Variants of a minibinder against a Bacillota histidine phosphatase family protein

The target is a histidine phosphatase family protein from Bacillota, possibly a single domain of it. The binding site spans helices, strands and loops, and mixes exposed hydrophobic side chains with charged and polar groups. A 93-residue minibinder meets this surface with its second and third helices.

Target sequence: MNRSLLDLLRSGGYILYVRHGEATVGEDQPNLNFLYCFTQRNLSGTGRRQAIYYGQIIRNLQIPINYPVLTGPLCRTIETAQLAFGTVNVQIDPFWFQVYRLSGNLSAAEQRRILDSLQTRLEIIPTQGSNMVIVAHSFPKGIGLGEIPDMGTVIVKPLGQGNGYEVVAKLSLADLLNLERY

Starting binder sequence: MKKREEPVTPEELEELLERIREGLQEEFGELLEAEDVDPDALNRKFQEFYRAQMEYINKGLNISPEGLYRVLDVLAPMDFKVRKKVNEVRNRQ

A model of the two together, with the target as the first chain:
């Protein structure tokens, strides 16, 4: 193995793409409204504890974060980020709702457009010495960044606009906790 | 003000989308081209614009989920340009 993943994260330059914590069973309502959490699947008690713990792990490992942390407009992504990183450190980026839509019925052209937009965003190198955090949704199997467990993290290395990106690691919450062991 | 009961028509949705596009250009067009902007203020300005659109829609309109998806499709490219600009300015400082 080369440099430890933790050493790399401490030097910055990565995107931490994080799936929201565990949500309650069920589905978002057909009349989904971003302003009203009751129309949405929300974090379970376990999901809230996962989010709090995630933030503690990041702070304990001294991984530098470029604030604000970004979320989509769904309440479960917002609440996950707020619990992990603090309310004042979270902002909504409407693009990340498009990842939610990938699990629905999209035309091939619409899916391609979303995935192209995803790529351009994952190519942007964060502010020097820091890591960008995005709290959003899992992808369908074989699409985008693929399936992600609750509170899981995909570590992305952007290579610059037009130069692509690399997926460095996919970590469960437990994997993240154990990162110092390496 | 009471929320309208009649669903937004396709024509009304297109008018809404165009108004948002015009607002985005008016509010952000020159700022994105400027060499010297306050990155925190620019970022706040977009967040305030986004919230204003969502509040307008929520308080006044009966918009379909598909219509709302289209509103987000109009907003997201400008958010990306703003965030990229903010990142560029911060890297120079």
């Amino acid at each position: 193995m080369n440099r430890s993943l933790l050493d790399l994260l401490r030097s910055g330059g990565y995107i931490l793409y994080v799936r929201h914590g565990e949500a309650t069973v069920g589905e978002d309502q057909p009349n989904l409204n971003f302003l009203y959490c009751f129309t949405q699947r929300n974090l379970s008690g376990t999901g809230r504890r996962q989010a709090i713990y995630y933030g503690q792990i990041i702070r304990n490992l001294q991984i530098p974060i470029n604030y604000p942390v970004l979320t989509g407009p769904l309440c479960r992504t917002i609440e996950t980020a707020q619990l992990a990183f603090g309310t004042v450190n979270v902002q909504i980026d409407p693009f990340w709702f498009q990842v939610y839509r990938l699990s629905g019925n999209l035309s091939a052209a619409e899916q391609r457009r979303i995935l192209d937009s995803l790529q351009t965003r994952l190519e942007i190198i964060p502010t020097q010495g820091s890591n960008m955090v995005i709290v959003a949704h899992s992808f369908p199997k074989g699409i985008g960044l693929g399936e992600i467990p609750d509170m899981g993290t995909v570590i992305v290395k952007p290579l610059g606009q037009g130069n692509g990106y690399e997926v460095v690691a996919k970590l469960s919450l437990a994997d993240l906790l154990n990162l110092e062991r390496y | 003000m009471k929320k309208r009961e009649e669903p937004v028509t396709p024509e009304e949705l297109e008018e809404l989308l165009e108004r948002i596009r015009e607002g985005l250009q008016e509010e952000f067009g020159e700022l994105l081209e400027a060499e010297d902007v306050d990155p925190d203020a620019l970022n706040r300005k977009f967040q305030e614009f986004y919230r204003a659109q969502m509040e307008y829609i929520n308080k006044g309109l009966n918009i379909s989920p598909e219509g709302l998806y289209r509103v987000l499709d109009v907003l997201a490219p400008m958010d990306f340009k703003v965030r990229k600009k903010v990142n560029e300015v911060r890297n120079r400082q």

All structures and binding outcomes described here are computational predictions, and none has been measured. Each candidate carries a binder mutation made on the current lead, the best design up to that point, which is initially the starting sequence.

(1) Y50→W is predicted to lower affinity sharply. The original tyrosine, in binder helix 2, rests against target I92 and P94. With tryptophan, the binder cannot be placed reliably on the target, so its new contacts are unknown. The larger ring may not fit the space that tyrosine occupies. The starting design remains the current lead.

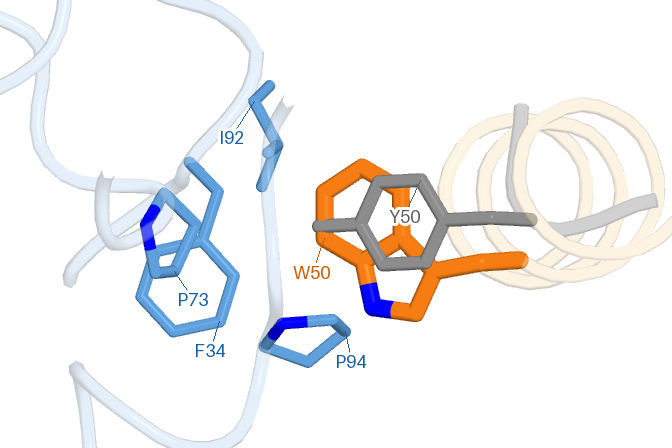
Y50→W with target F34, P73, I92 and P94, showing the old side chain in gray, the new one in orange and target residues in blue. Dashes in these pictures mark polar contacts in a single prediction; the discussion ignores those that don't recur across predictions.

(2) The D73→A candidate is built from the current lead and is computed to be much the weaker binder. In helix 3, the aspartate forms a hydrogen bond with target Q98 and a salt bridge with target R113, though it also lies near the like-charged target E110. Alanine can make neither bond, and no dependable binding geometry emerges. This suggests that the polar interactions outweigh any repulsion. The aspartate is kept.

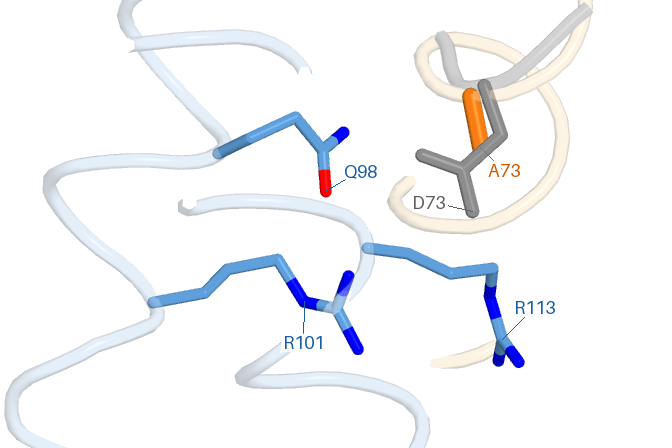
D73→A beside target Q98, R101 and R113.

(3) One would expect the N58→F candidate to bind more tightly than the current lead. The helix 2 asparagine lies against target loop residues L35 and Y36 and hydrogen-bonds to the latter. Phenylalanine gives up Y36 and covers target N33, F34 and L35, while binder R90 gains a hydrogen bond to target N66. A nonpolar side chain probably suits this largely hydrophobic patch better than an amide does. This candidate becomes the current lead.

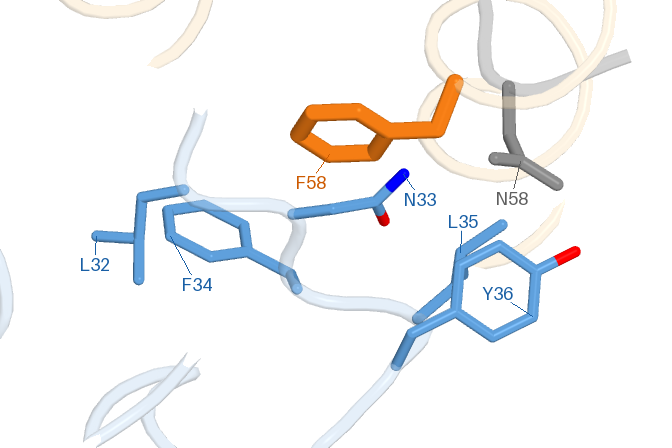
N58→F with target L32, N33, F34, L35 and Y36.

(4) The mutation evaluated is D79→H, and the result is a tighter predicted binder than the current lead. The helix 3 aspartate contacts target D93 and P94, placing negative charges close together. Histidine lies against target L70 and D93 without that repulsion, which plausibly explains the gain. Other contacts shift too and may contribute. Binder F46 meets target P94, and binder R83 leaves target L70 and Q91 for M132 and a hydrogen bond to the R121 backbone. Binder K84 loses its hydrogen bond to target Q161. The current lead now carries N58→F + D79→H.

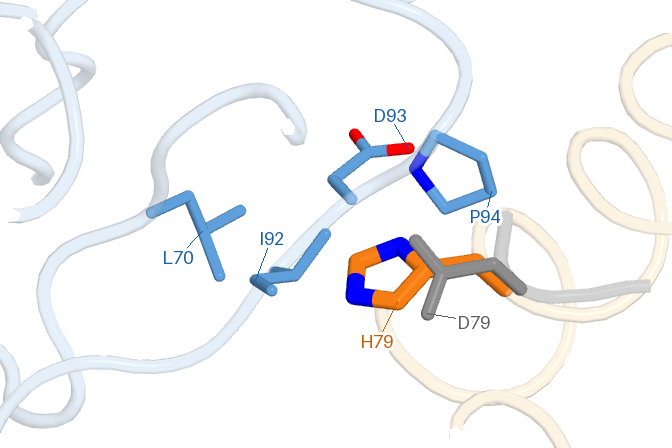
D79→H among target L70, I92, D93 and P94.

(5) In models of the complex, the R90→K candidate binds about as favorably as the current lead. Near the end of helix 3, arginine hydrogen-bonds to target N66 and the backbone of target Y67. Lysine keeps the positive charge and the backbone bond, so the link to N66 appears to add little. The mutation is not carried forward.

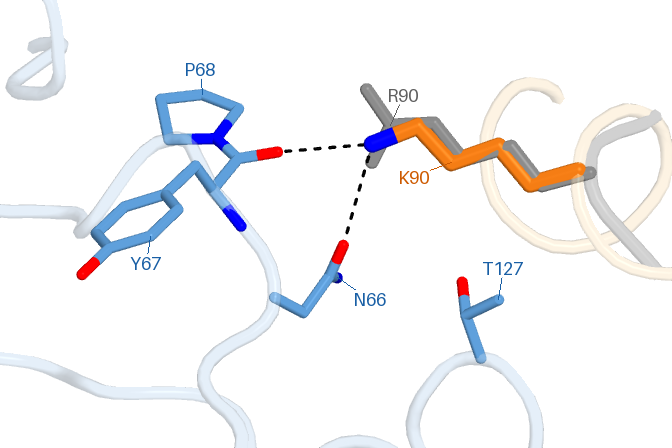
R90→K with target N66, Y67, P68 and T127.

(6) F58→L leaves predicted affinity essentially unchanged. Leucine covers target N33, F34 and L35 just as phenylalanine does. Taken with the earlier replacement of asparagine, this implies that the loop favors a hydrophobic partner at binder position 58 but does not require an aromatic ring. The current lead retains phenylalanine.

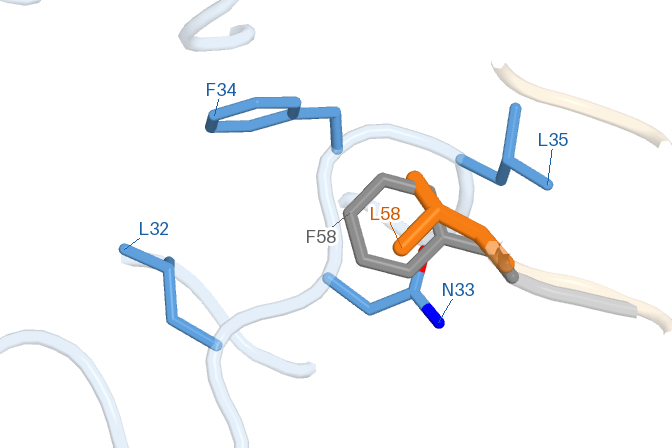
F58→L beside target L32, N33, F34 and L35.

(7) Built from the current lead, the L75→M candidate is modelled as neither appreciably stronger nor weaker. This helix 3 leucine only grazes target P94, and the more flexible methionine does the same. An exchange of similar nonpolar residues at so marginal a contact presumably changes little. Leucine stays.

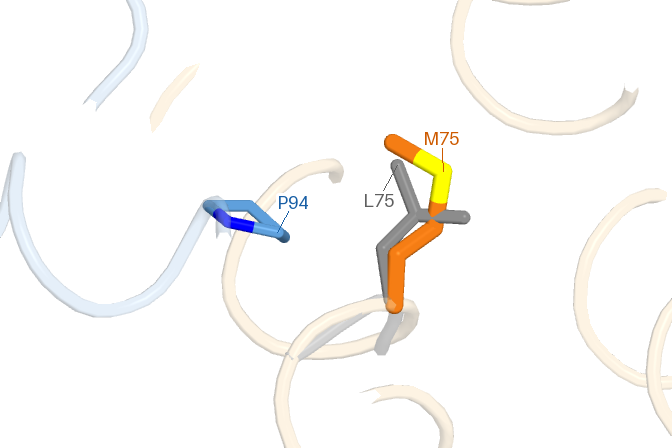
L75→M next to target P94.

(8) The Y50→E candidate is expected to bind far more weakly than the current lead. The ring that lay against target I92 and P94 is removed, and the modelled complex is too uncertain to assign new contacts. A carboxylate would be a poor partner for these nonpolar residues. Since tryptophan also fares badly, the position seems to depend on both the size and the chemistry of tyrosine, which is retained.

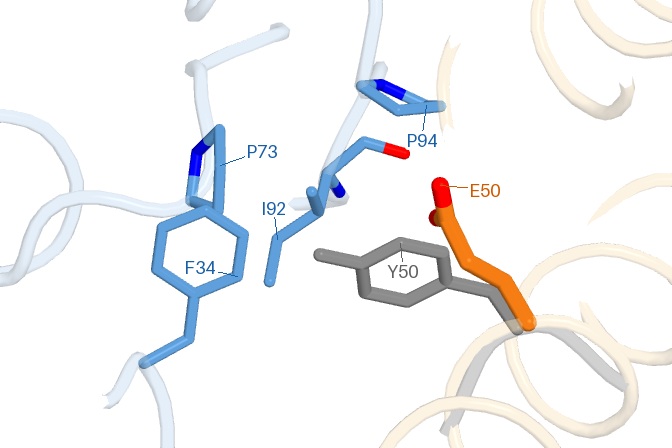
Y50→E, with the variant superimposed on the earlier design's pose, alongside target F34, P73, I92 and P94.

(9) With F80→L under evaluation, the binder is predicted to be about as tight as the current lead. The helix 3 phenylalanine spans target T120, R121 and I124, whereas leucine reaches only R121. Binder A76 also loses contact with target P94, and binder R83 loses its bond to the target R121 backbone. The contacts do not explain why these losses are tolerated. The current lead is unchanged.

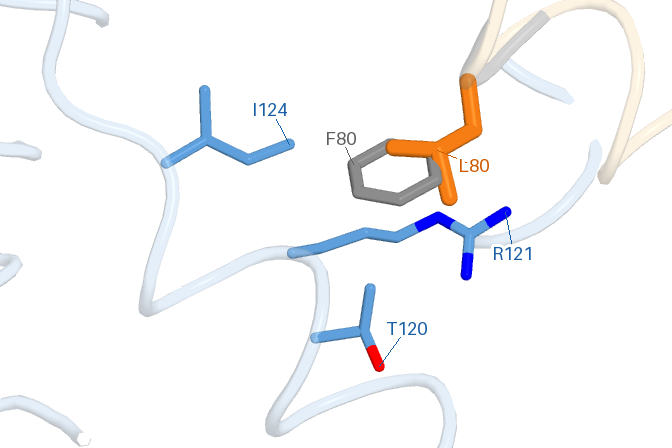
F80→L with target T120, R121 and I124.

(10) In the computed complex, the E55→Y candidate binds roughly as favorably as the current lead. Glutamate in helix 2 sits against target L35, which tyrosine only brushes despite its size. Nearby, binder K59 gains a hydrogen bond to target Y36. These changes may offset each other, or both may be minor. Glutamate is kept.

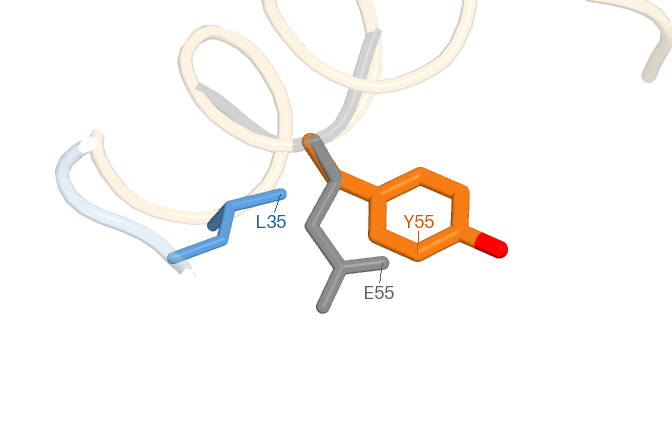
E55→Y next to target L35.

(11) L68→V has little effect on predicted affinity. The helix 3 leucine contacts the ring of target F34, and valine preserves that contact with a shorter side chain. The extra reach of leucine therefore seems unnecessary, but valine offers no advantage and is not adopted.

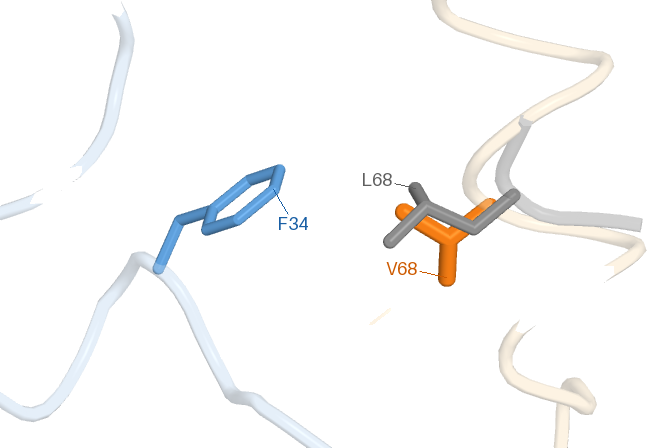
L68→V beside target F34.

(12) The L68→R candidate, made from the current lead, is computed to be neither a stronger nor a weaker binder. Arginine trades the nonpolar contact with target F34 for a hydrogen bond to the backbone of target L32, and binder M54 also loses touch with F34. The new bond may compensate, or position 68 may simply be permissive, as the valine result also suggests. Leucine remains in place.

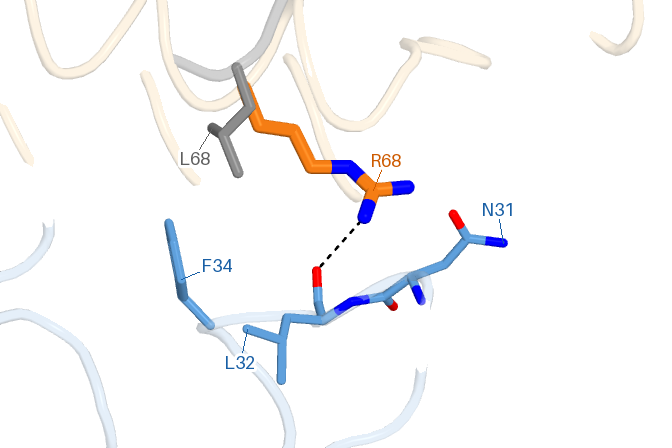
L68→R with target N31, L32 and F34.

(13) One would expect the R83→N candidate to bind about as tightly as the current lead. From helix 3, arginine hydrogen-bonds to the target R121 backbone and lies against target M132, while the shorter asparagine only skims M132. Binder H79 and K84 gain hydrogen bonds to target D93 and Q161, respectively, and binder N87 loses its bond to the target I125 backbone. The polar network appears able to rearrange at little net cost. Arginine is retained.

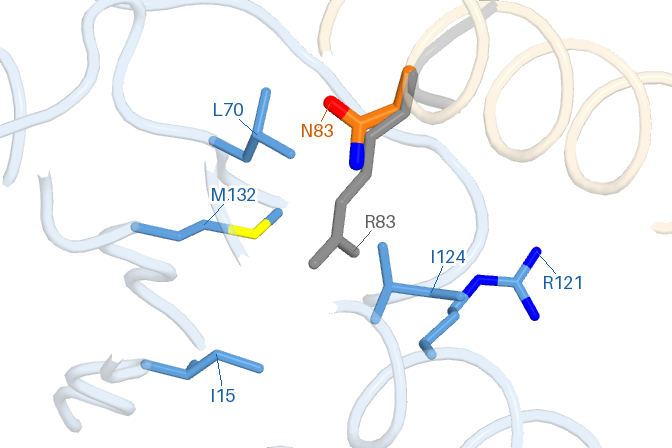
R83→N among target I15, L70, R121, I124 and M132.

(14) The mutation assessed is Y69→W, and the resulting binder is modelled as roughly equal to the current lead. Both aromatic side chains extend from helix 3 to lie against target F97 and R101. This position evidently has room for the larger ring, but tryptophan finds no new partner. It is not carried forward.

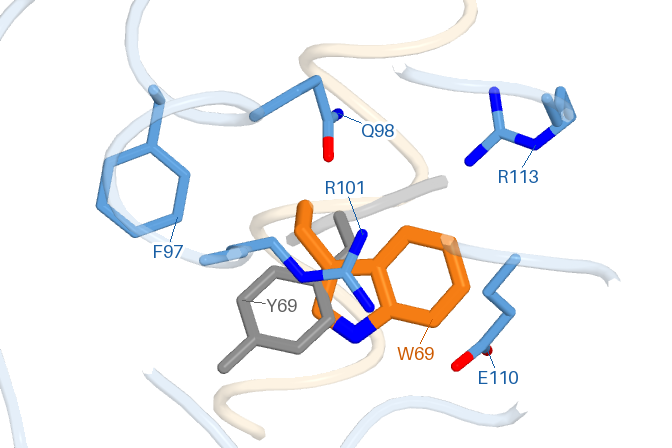
Y69→W with target F97, Q98, R101, E110 and R113.

(15) In models of the complex, the M54→V candidate binds about as well as the current lead. The helix 2 methionine contacts target F34, and valine touches both F34 and L35. A compact hydrophobic residue seems to serve this loop as well as a long one, with no evident benefit from the added contact. Methionine stays.

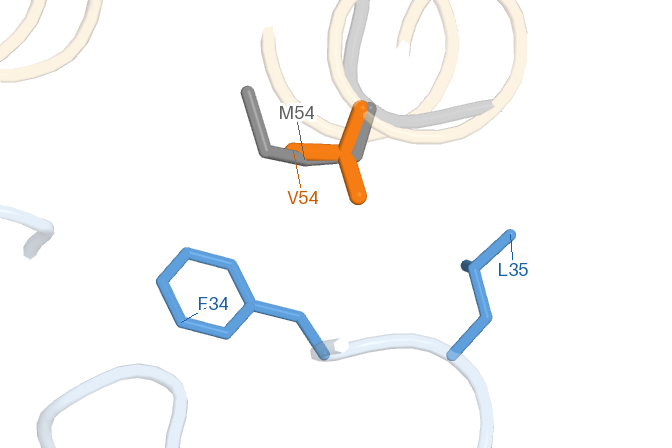
M54→V beside target F34 and L35.

(16) Y69→D keeps predicted affinity about the same. Tyrosine lies against target F97 and R101, whereas aspartate loses F97 but stays against R101 and forms a salt bridge with it. The charge pair may make up for the lost aromatic contact, and all the residues tried at this position keep in touch with R101. The current lead retains tyrosine.

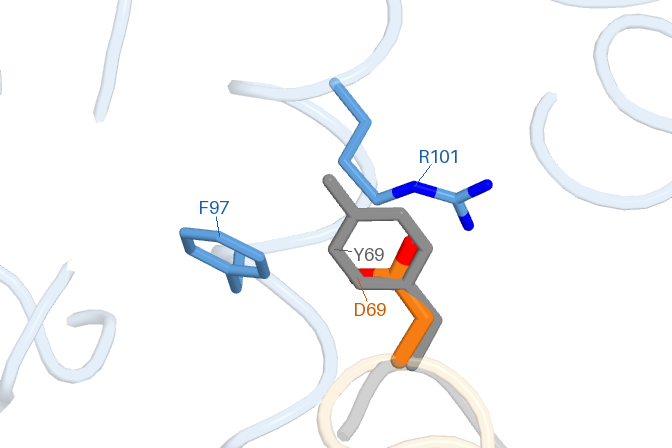
Y69→D with target F97 and R101.

The best design overall carries N58→F + D79→H and is predicted to bind far better than the starting design, with a confidently modelled interface.

Final binder sequence: MKKREEPVTPEELEELLERIREGLQEEFGELLEAEDVDPDALNRKFQEFYRAQMEYIFKGLNISPEGLYRVLDVLAPMHFKVRKKVNEVRNRQ

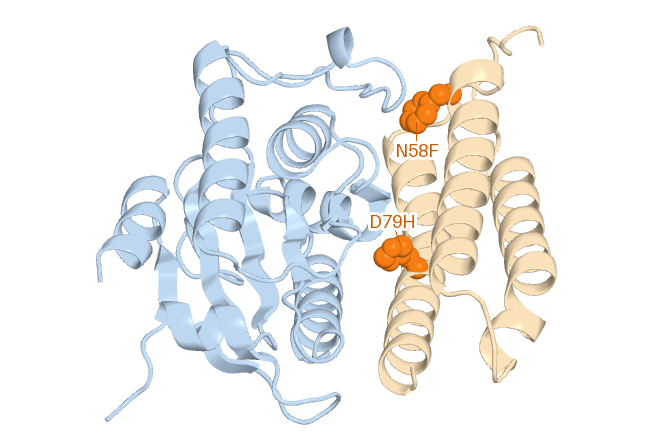
The whole final complex, with the target in pale blue, the binder in pale orange and the side chains changed by N58→F + D79→H as orange spheres.

The predictions favor a binder anchored by tyrosine at position 50, against target I92 and P94, and by aspartate at position 73, paired with target Q98 and R113. They also favor a hydrophobic residue at binder position 58, either phenylalanine or leucine, over the target loop from N33 to L35. At binder position 79, facing target L70 and D93, histidine is preferred to aspartate, probably because it avoids a clash of negative charges.

The surrounding binder positions are more forgiving in the models. Position 54 accepts methionine or valine, 75 leucine or methionine, 80 phenylalanine or leucine, and 90 arginine or lysine. Positions 55, 68, 69 and 83 tolerate even a change of charge, in each case alongside a new polar contact. These alternatives are assessed only singly, and none improves predicted binding. The choices that the predictions disfavor are a bulkier ring or an acid at binder position 50, removal of the carboxylate at 73, a small polar amide at 58 and a negative charge at 79.